Q: The target is bacterial S-adenosylmethionine decarboxylase proenzyme: MHSPILGRHLLLELYDCANDFLNDPAKIENGLQQVILAIGATAVQSVFHRFEPIGVSGVIVLAESHLTIHTWPEYRYAALDLFTCDSRIDYNQAEAAFKALFKAGRSEKTELKRGQMSHIQKQVI

The starting minibinder is: NSSRYFFAALLAALLGATSEEEALEIIERAMDEARESGDPEMMRIARAFREAFIQYWEERRRRQ

Backbone model:
Amino acid sequence: MHSPILGRHLLLELYDCANDFLNDPAKIENGLQQVILAIGATAVQSVFHRFEPIGVSGVIVLAESHLTIHTWPEYRYAALDLFTCDSRIDYNQAEAAFKALFKAGRSEKTELKRGQMSHIQKQVI
Amino acid sequence: NSSRYFFAALLAALLGATSEEEALEIIERAMDEARESGDPEMMRIARAFREAFIQYWEERRRRQ
């Protein structure tokens, strides 16, 4: 029996990205929006920016969470953080979809639990 | 790159905001910092967050 949690992070490293749009904020946003829809999340707002001389950062605000991305096209690397409160979202599905979107040769994920109720209840008592 | 840091710091602050008033204060400080820097890229970043913030809080009020 496992304790309930309030939310989860998927921290995702995408290496050796073979796509050609790591420096294109519009294509990045469009691709991320498609993944978000496919995994059952609802986007509310976004901000994306292309830096001089190179690189993109962005955020997509979801109904109860967020997705952020930072790209280093010069290293063919992207770092993503997906925070979700909805336990129905499948993080393995999300990792696979993001990896496919960026044509990453390798991905590494870390999953973090936030608000583990057994830890919170001890502090209250 | 100072603009990368500015984007990330502003985003982190806004994700932590618990009220419209707090978010406005964060945005005002970011606008002042960008203005003092004289960096048009920082100004574009701050303005983009300001516009998104306005739309976000307006939409939240409509949904309530």

A: All structures and effects on binding here are computed predictions, not measurements.

Q: Round one edits the binder's phenylalanine 7 to leucine and phenylalanine 49 to tyrosine. Phe7 lies against the target's Val47, His49, Phe51, Ser57 and Gly58, and Phe49 against its Val47. Which way does predicted binding move?

A: Sharply downward, with no reliable pose. Leucine may underfill the broad patch that the ring covers.

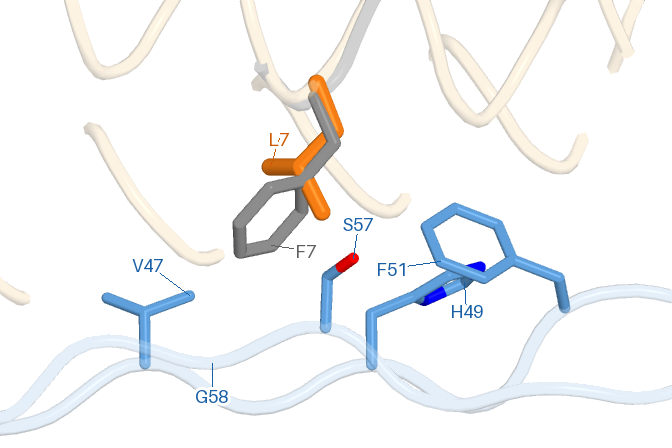
Phenylalanine 7 to leucine, overlaid on the earlier pose near Val47, His49 and Phe51, with old side chain gray, new orange and target residues blue. The close-ups each come from a single predicted structure, whose polar contacts are dashed; the text goes by what most predictions agree on, which may be fewer bonds.

Q: Suppose the binder takes phenylalanine 7 to lysine, plus alanine 52 to valine beside target Gln45. Where would binding go?

A: Far down, most likely. No dependable pose emerges, perhaps because a charge suits Phe7's largely nonpolar site poorly.

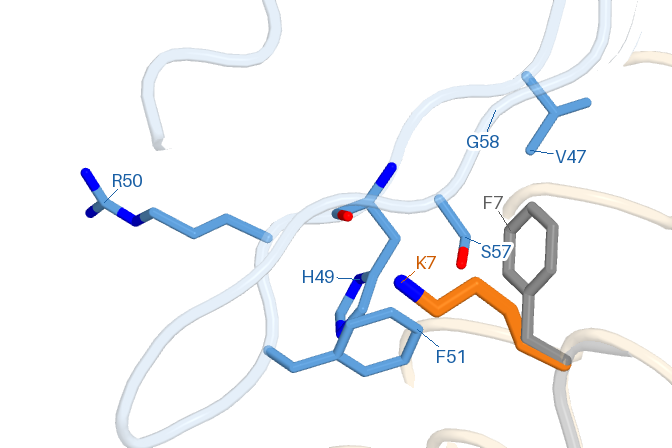
Phenylalanine 7 to lysine, overlaid on the earlier pose near Val47, His49 and Phe51.

Q: Characterise leucine 11 to alanine with serine 19 to asparagine. Leu11 touches target Val59 and Thr68; Ser19, in a loop, has no stable contact.

A: Highly favourable in the prediction, and this becomes the current lead. Neither new residue holds a contact, but binder Leu15 now reaches Val59. A smaller residue 11 may let the first helix settle closer.

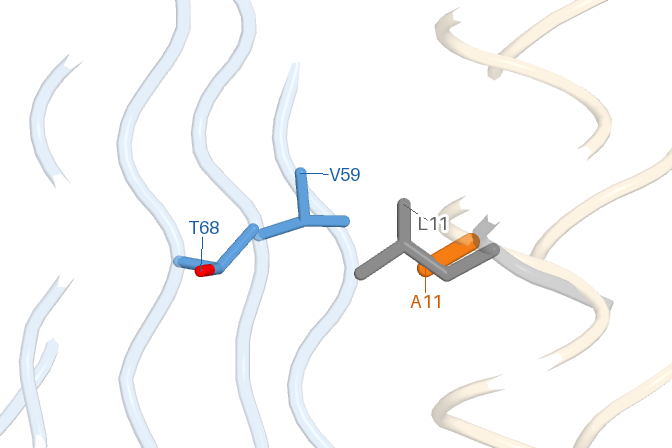
Leucine 11 to alanine, beside Val59 and Thr68.

Q: Neither arginine 35 to glutamine nor glutamate 59 to tryptophan replaces a contacting residue. Which way does modelled binding move?

A: Upward, and both edits join the current lead. Gln35 makes no contact, while Trp59, on the third helix, meets target Val44 and Ala63, plausibly burying more nonpolar surface.

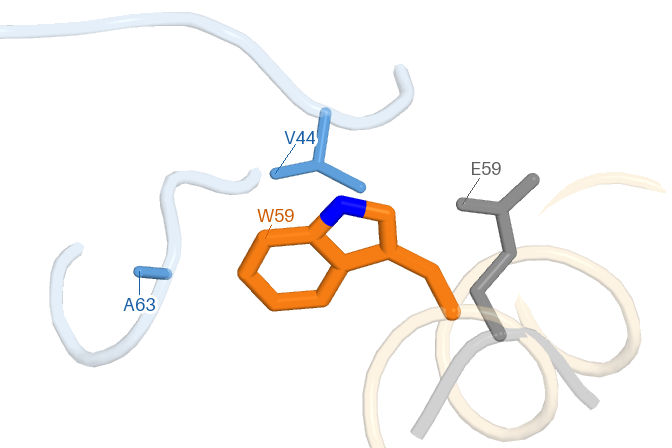
Glutamate 59 to tryptophan, beside Val44 and Ala63.

Q: What if the lead acquires arginine 4 to serine and glutamine 55 to asparagine? Arg4 touches target Phe51 and Trp72 and hydrogen-bonds to the Ile54 and Thr71 backbone; Gln55 hydrogen-bonds to target Gln45.

A: Binding is expected to fall steeply. Ser4 keeps only Phe51, and Asn55 touches Gln45 without the bond. Both seem too short, though binder Asn1 gains a bond to the target's Glu52 backbone.

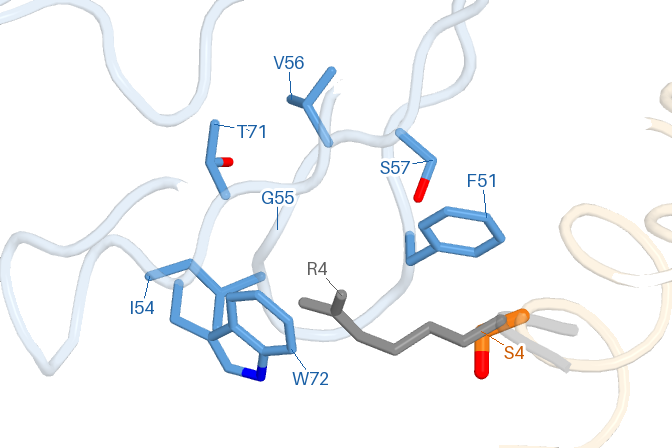
Arginine 4 to serine, near Phe51, Ile54, Thr71 and Trp72.

Q: Characterise phenylalanine 7 to serine with glutamate 41 to aspartate. Phe7's patch now includes target Val59, and Glu41 hydrogen-bonds to target His49.

A: Very unfavourable for predicted binding, with no trustworthy pose. Serine probably leaves a cavity, and aspartate may fall short of His49.

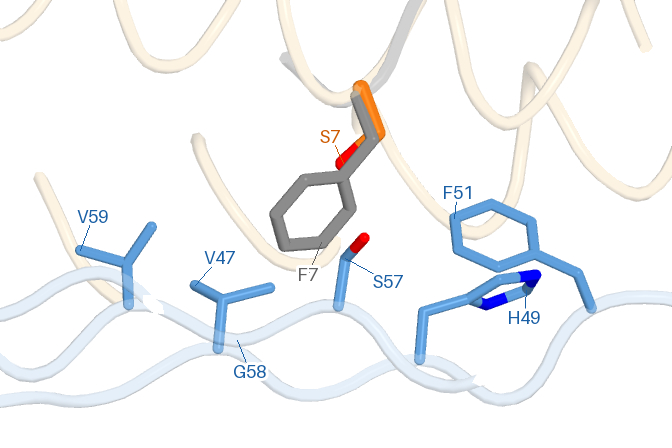
Phenylalanine 7 to serine, overlaid on the earlier pose near Val47, His49 and Val59.

Q: Next come phenylalanine 7 to tyrosine, in that same patch, and leucine 15 to arginine. Leu15 rests on target Val59 and His66. Where does computed binding go?

A: Steeply down. Tyr7 hydrogen-bonds to the backbone of target Val47, Gly58 and Val59 but stops packing against both valines, and Arg15 keeps only His66. The new bonds apparently cannot repay the lost nonpolar contact.

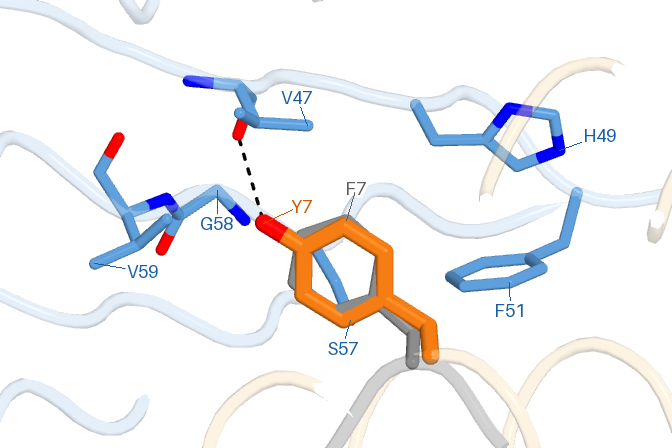
Phenylalanine 7 to tyrosine, beside Val47, Gly58 and Val59.

Q: Imagine alanine 11 to arginine with tyrosine 56 to aspartate. Ala11 grazes target Val59; Tyr56 covers target Val44, Gln45 and Val61 and bonds to the Ala63 backbone. Which way would binding move?

A: Far downward, most likely, and the pose becomes uncertain. Both edits put charges against valines, and arginine may also crowd the interface.

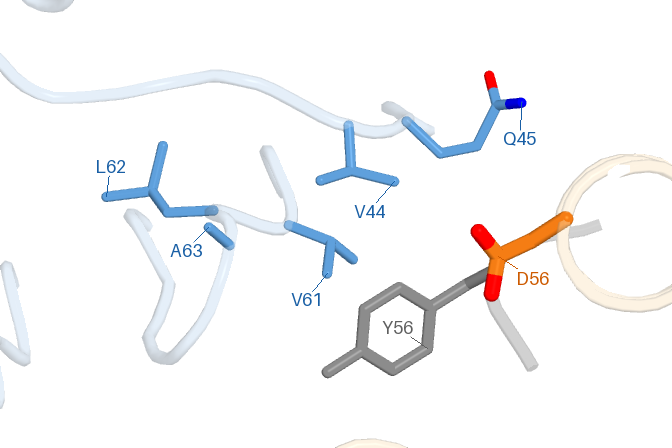
Tyrosine 56 to aspartate, near Val44, Gln45 and Val61.

Q: Characterise serine 3 to tyrosine, isoleucine 45 to asparagine and glutamine 55 to lysine. The old residues touch target Phe51, His49 and Gln45, respectively.

A: Strongly unfavourable: predicted binding suffers, and no pose is convincing. Extra bulk at 3 or lost nonpolar packing at 45 could be responsible.

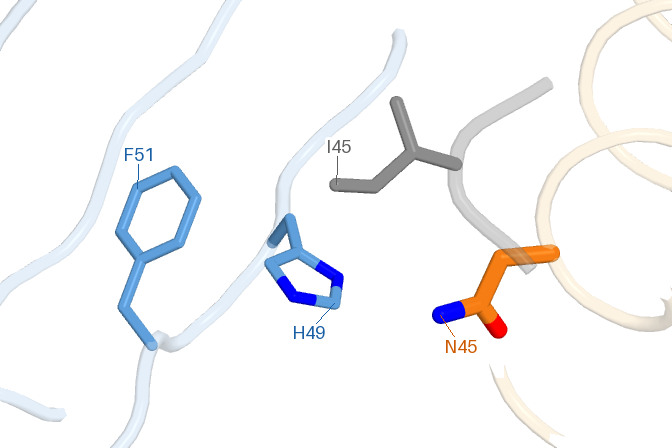
Isoleucine 45 to asparagine, overlaid on the earlier pose near His49 and Phe51.

Q: How does predicted binding move with phenylalanine 7 to threonine and phenylalanine 49 to lysine? Both rings touch target Val47 and Val59.

A: Sharply downward, without a credible pose. Polar replacements presumably strip both valines of their hydrophobic cover.

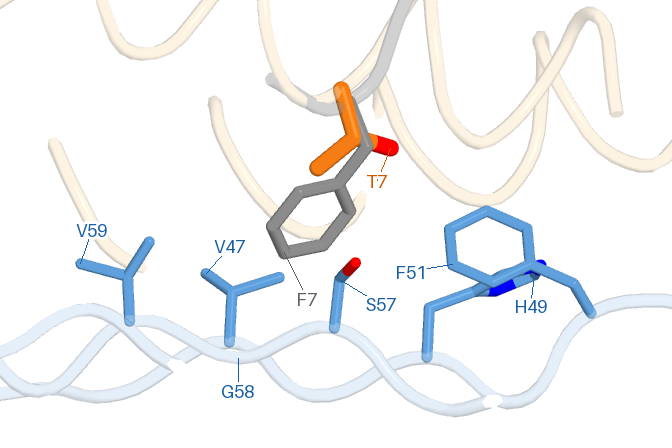
Phenylalanine 7 to threonine, overlaid on the earlier pose near Val47, His49 and Val59.

Q: Suppose the lead gains alanine 8 to proline and phenylalanine 53 to tyrosine. Ala8 brushes target His70, and Phe53 touches target Val61. What would binding do?

A: Probably drop a long way; no reliable pose remains. Proline may disrupt the first helix, so tyrosine's own effect is unclear.

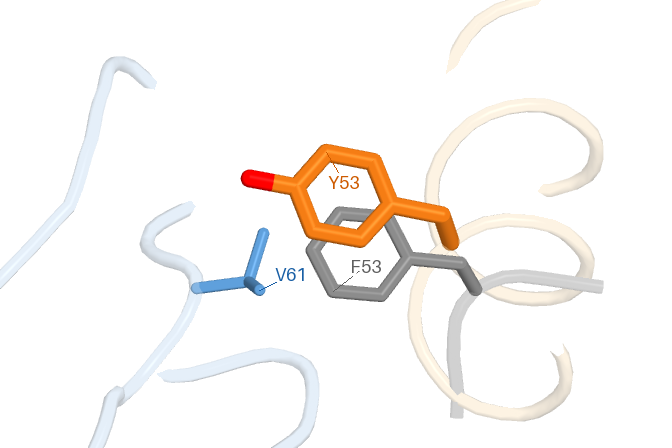
Phenylalanine 53 to tyrosine, beside Val61.

Q: Characterise alanine 9 to arginine with glutamine 55 to lysine. Ala9 has no lasting contact, while Gln55 bonds to target Gln45.

A: Neutral: predicted binding is about the same, so neither is kept. Arg9 makes no contact, and Lys55 touches Gln45 without bonding. That bond looks dispensable, which points to the other edits in rounds five and nine.

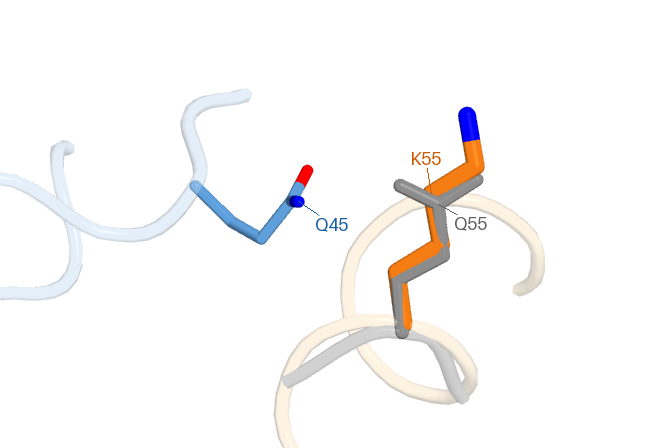
Glutamine 55 to lysine, beside Gln45.

Q: Now take serine 3 to alanine, alanine 12 to aspartate and alanine 48 to lysine. Ser3 touches target Phe51, Ala12 nothing steadily, and Ala48 just grazes target Val47. Which way does modelled binding move?

A: Upward, and all three enter the current lead. Ala3 keeps Phe51, and Asp12 makes no contact. Lys48 lies along Val47 and hydrogen-bonds to target His49 and the Phe48 backbone. Its reach is a plausible explanation, though it is not tested alone.

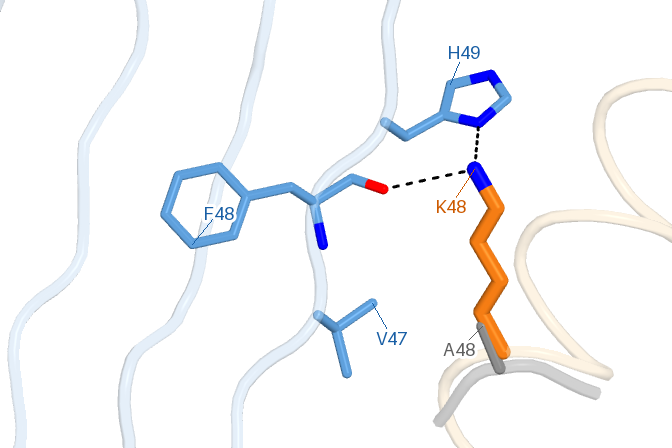
Alanine 48 to lysine, beside Val47, Phe48 and His49.

Q: What would tyrosine 56 to leucine with tryptophan 59 to arginine do to binding? Tyr56 touches target Val44, Gln45 and Val61; Trp59 touches target Val44 and Ala63.

A: Probably little, so the lead stands. Leu56 keeps Gln45 and Val61, Arg59 bonds to the Val44 backbone, and binder Ala52's backbone bonds to Gln45. These new bonds may offset several lost contacts.

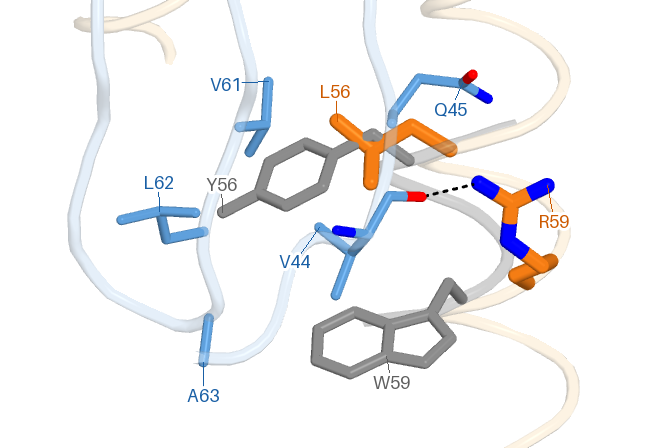
Tyrosine 56 to leucine and tryptophan 59 to arginine, near Val44, Gln45 and Val61.

Q: Characterise glutamate 41 to serine with alanine 52 to valine. Glu41 touches target Phe51 and bonds to His49 and the Glu52 backbone; Ala52 skims target Gln45, Ser46 and Val47.

A: Unfavourable: predicted binding suffers. Val52 packs against all three, but Ser41 hardly reaches His49, and binder Arg4 loses its bond to target Ile54. The missing hydrogen bonds likely outweigh the added packing.

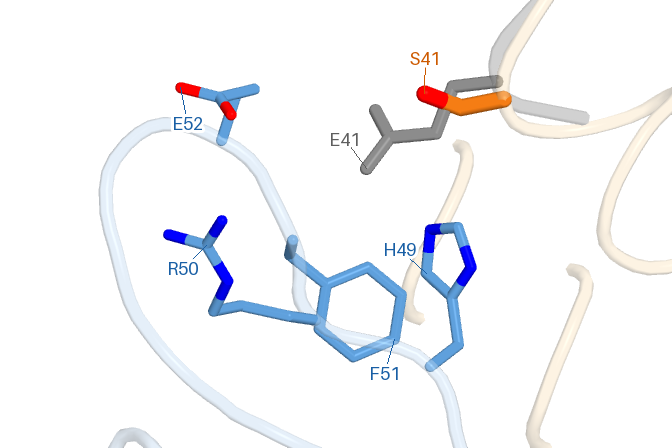
Glutamate 41 to serine, near His49, Phe51 and Glu52.

Q: Where does computed binding go with lysine 48 to alanine and phenylalanine 53 to serine? Lys48 engages target Val47, Phe48 and His49, and Phe53 touches target Val61.

A: Downward. Ala48 only brushes Val47, and Ser53 loses Val61. The drop fits a useful role for lysine's bonds, though serine may contribute.

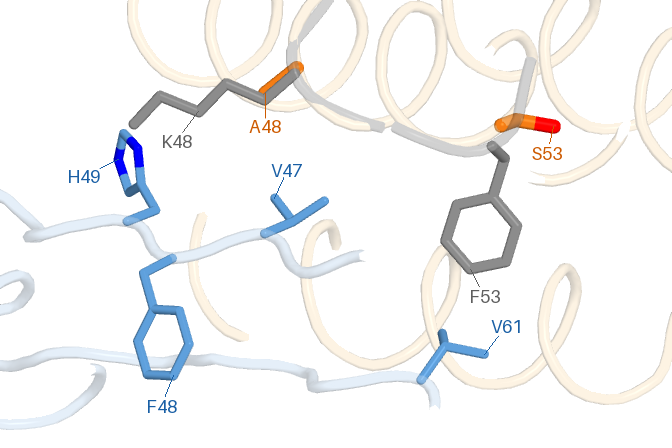
Lysine 48 to alanine and phenylalanine 53 to serine, near Val47, Phe48, His49 and Val61.

Q: Suppose the lead takes phenylalanine 53 to valine and tyrosine 56 to valine, replacing two rings on target Val61. Which way would binding move?

A: Probably nowhere, and the lead is unchanged. Val53 loses contact, while Val56 keeps target Gln45 and Val61 but not Val44. Smaller nonpolar residues seem sufficient here.

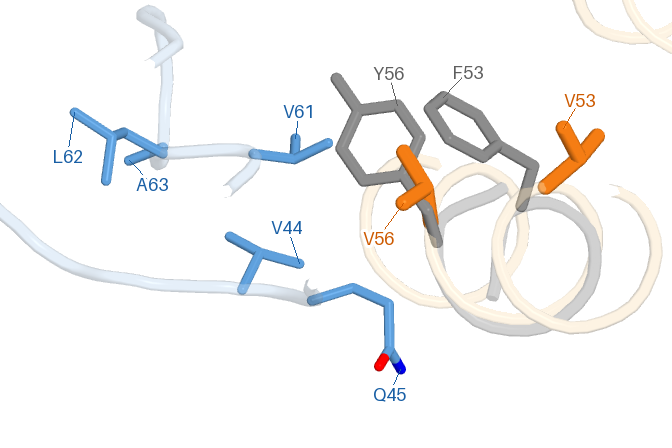
Tyrosine 56 to valine and phenylalanine 53 to valine, near Val44, Gln45 and Val61.

Q: Characterise leucine 15 to arginine with phenylalanine 53 to leucine. Leu15 touches target Val59 and His66, and Phe53 target Val61.

A: Unfavourable for predicted binding. Arg15 keeps only His66, Leu53 loses Val61, and binder Phe49 slips off Val59. Since valine at 53 is tolerated, uncovering Val59 seems the likelier cause.

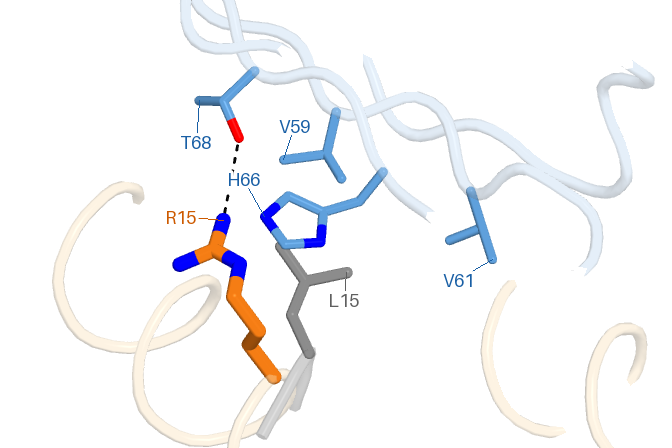
Leucine 15 to arginine, near Val59 and His66.

Q: How does predicted binding move with arginine 4 to methionine, glutamate 41 to glutamine and phenylalanine 49 to tyrosine? Arg4 engages target Phe51, Ile54, Thr71 and Trp72; Glu41, target His49, Phe51 and Glu52; Phe49, target Val47 and Val59.

A: Far downward. Gln41 and Tyr49 preserve their contacts, but Met4 keeps only Phe51. Losing arginine's backbone bonds and Trp72 contact is the likeliest cause, although the other edits could carry hidden costs.

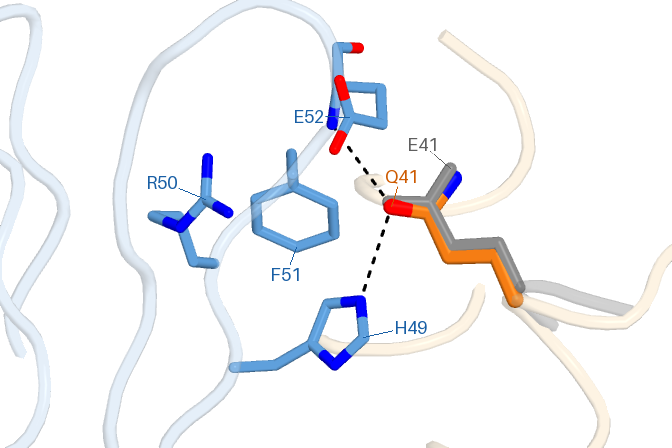
Glutamate 41 to glutamine, beside His49, Phe51 and Glu52.

Q: Which design is best overall?

A: The lead from round thirteen, which also carries the edits of rounds three and four. It is predicted to bind far better than the start, with a confidently modelled interface: NSARYFFAALADALLGATNEEEALEIIERAMDEAQESGDPEMMRIARKFREAFIQYWEWRRRRQ

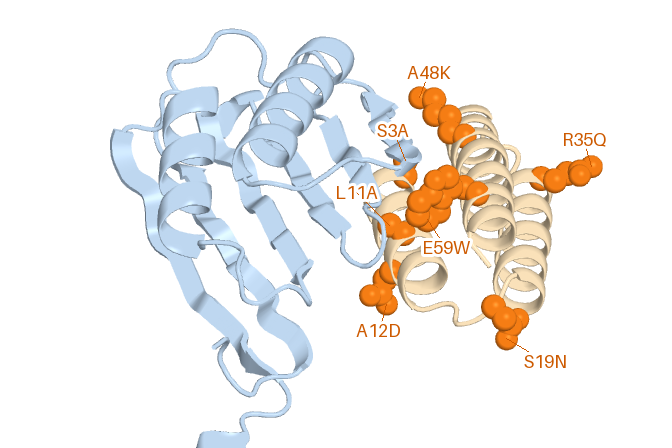
The final complex, target pale blue and binder pale orange, with side chains that differ from the start as orange spheres.

Q: What does this target want from a binder?

A: The predictions favour nonpolar cover for the target's strands, bordered by long side chains that hydrogen-bond. On the binder, that means Phe7 over target Val47, His49, Phe51 and Val59, supported by Leu15, Ile45 and Phe49, with a small residue at 11. Arg4 reaches target Trp72 and the nearby backbone, while Glu41 and Lys48 bond to target His49.

Binder positions 53, 55, 56 and 59 look more forgiving, accepting valines at 53 and 56, lysine at 55, or leucine at 56 with arginine at 59. The predictions disfavour replacing Phe7 or Arg4, shortening Glu41, putting charges at 7, 11, 15, 49 or 56, and placing proline in the first helix. Because the edits come in groups, each position's share remains an inference.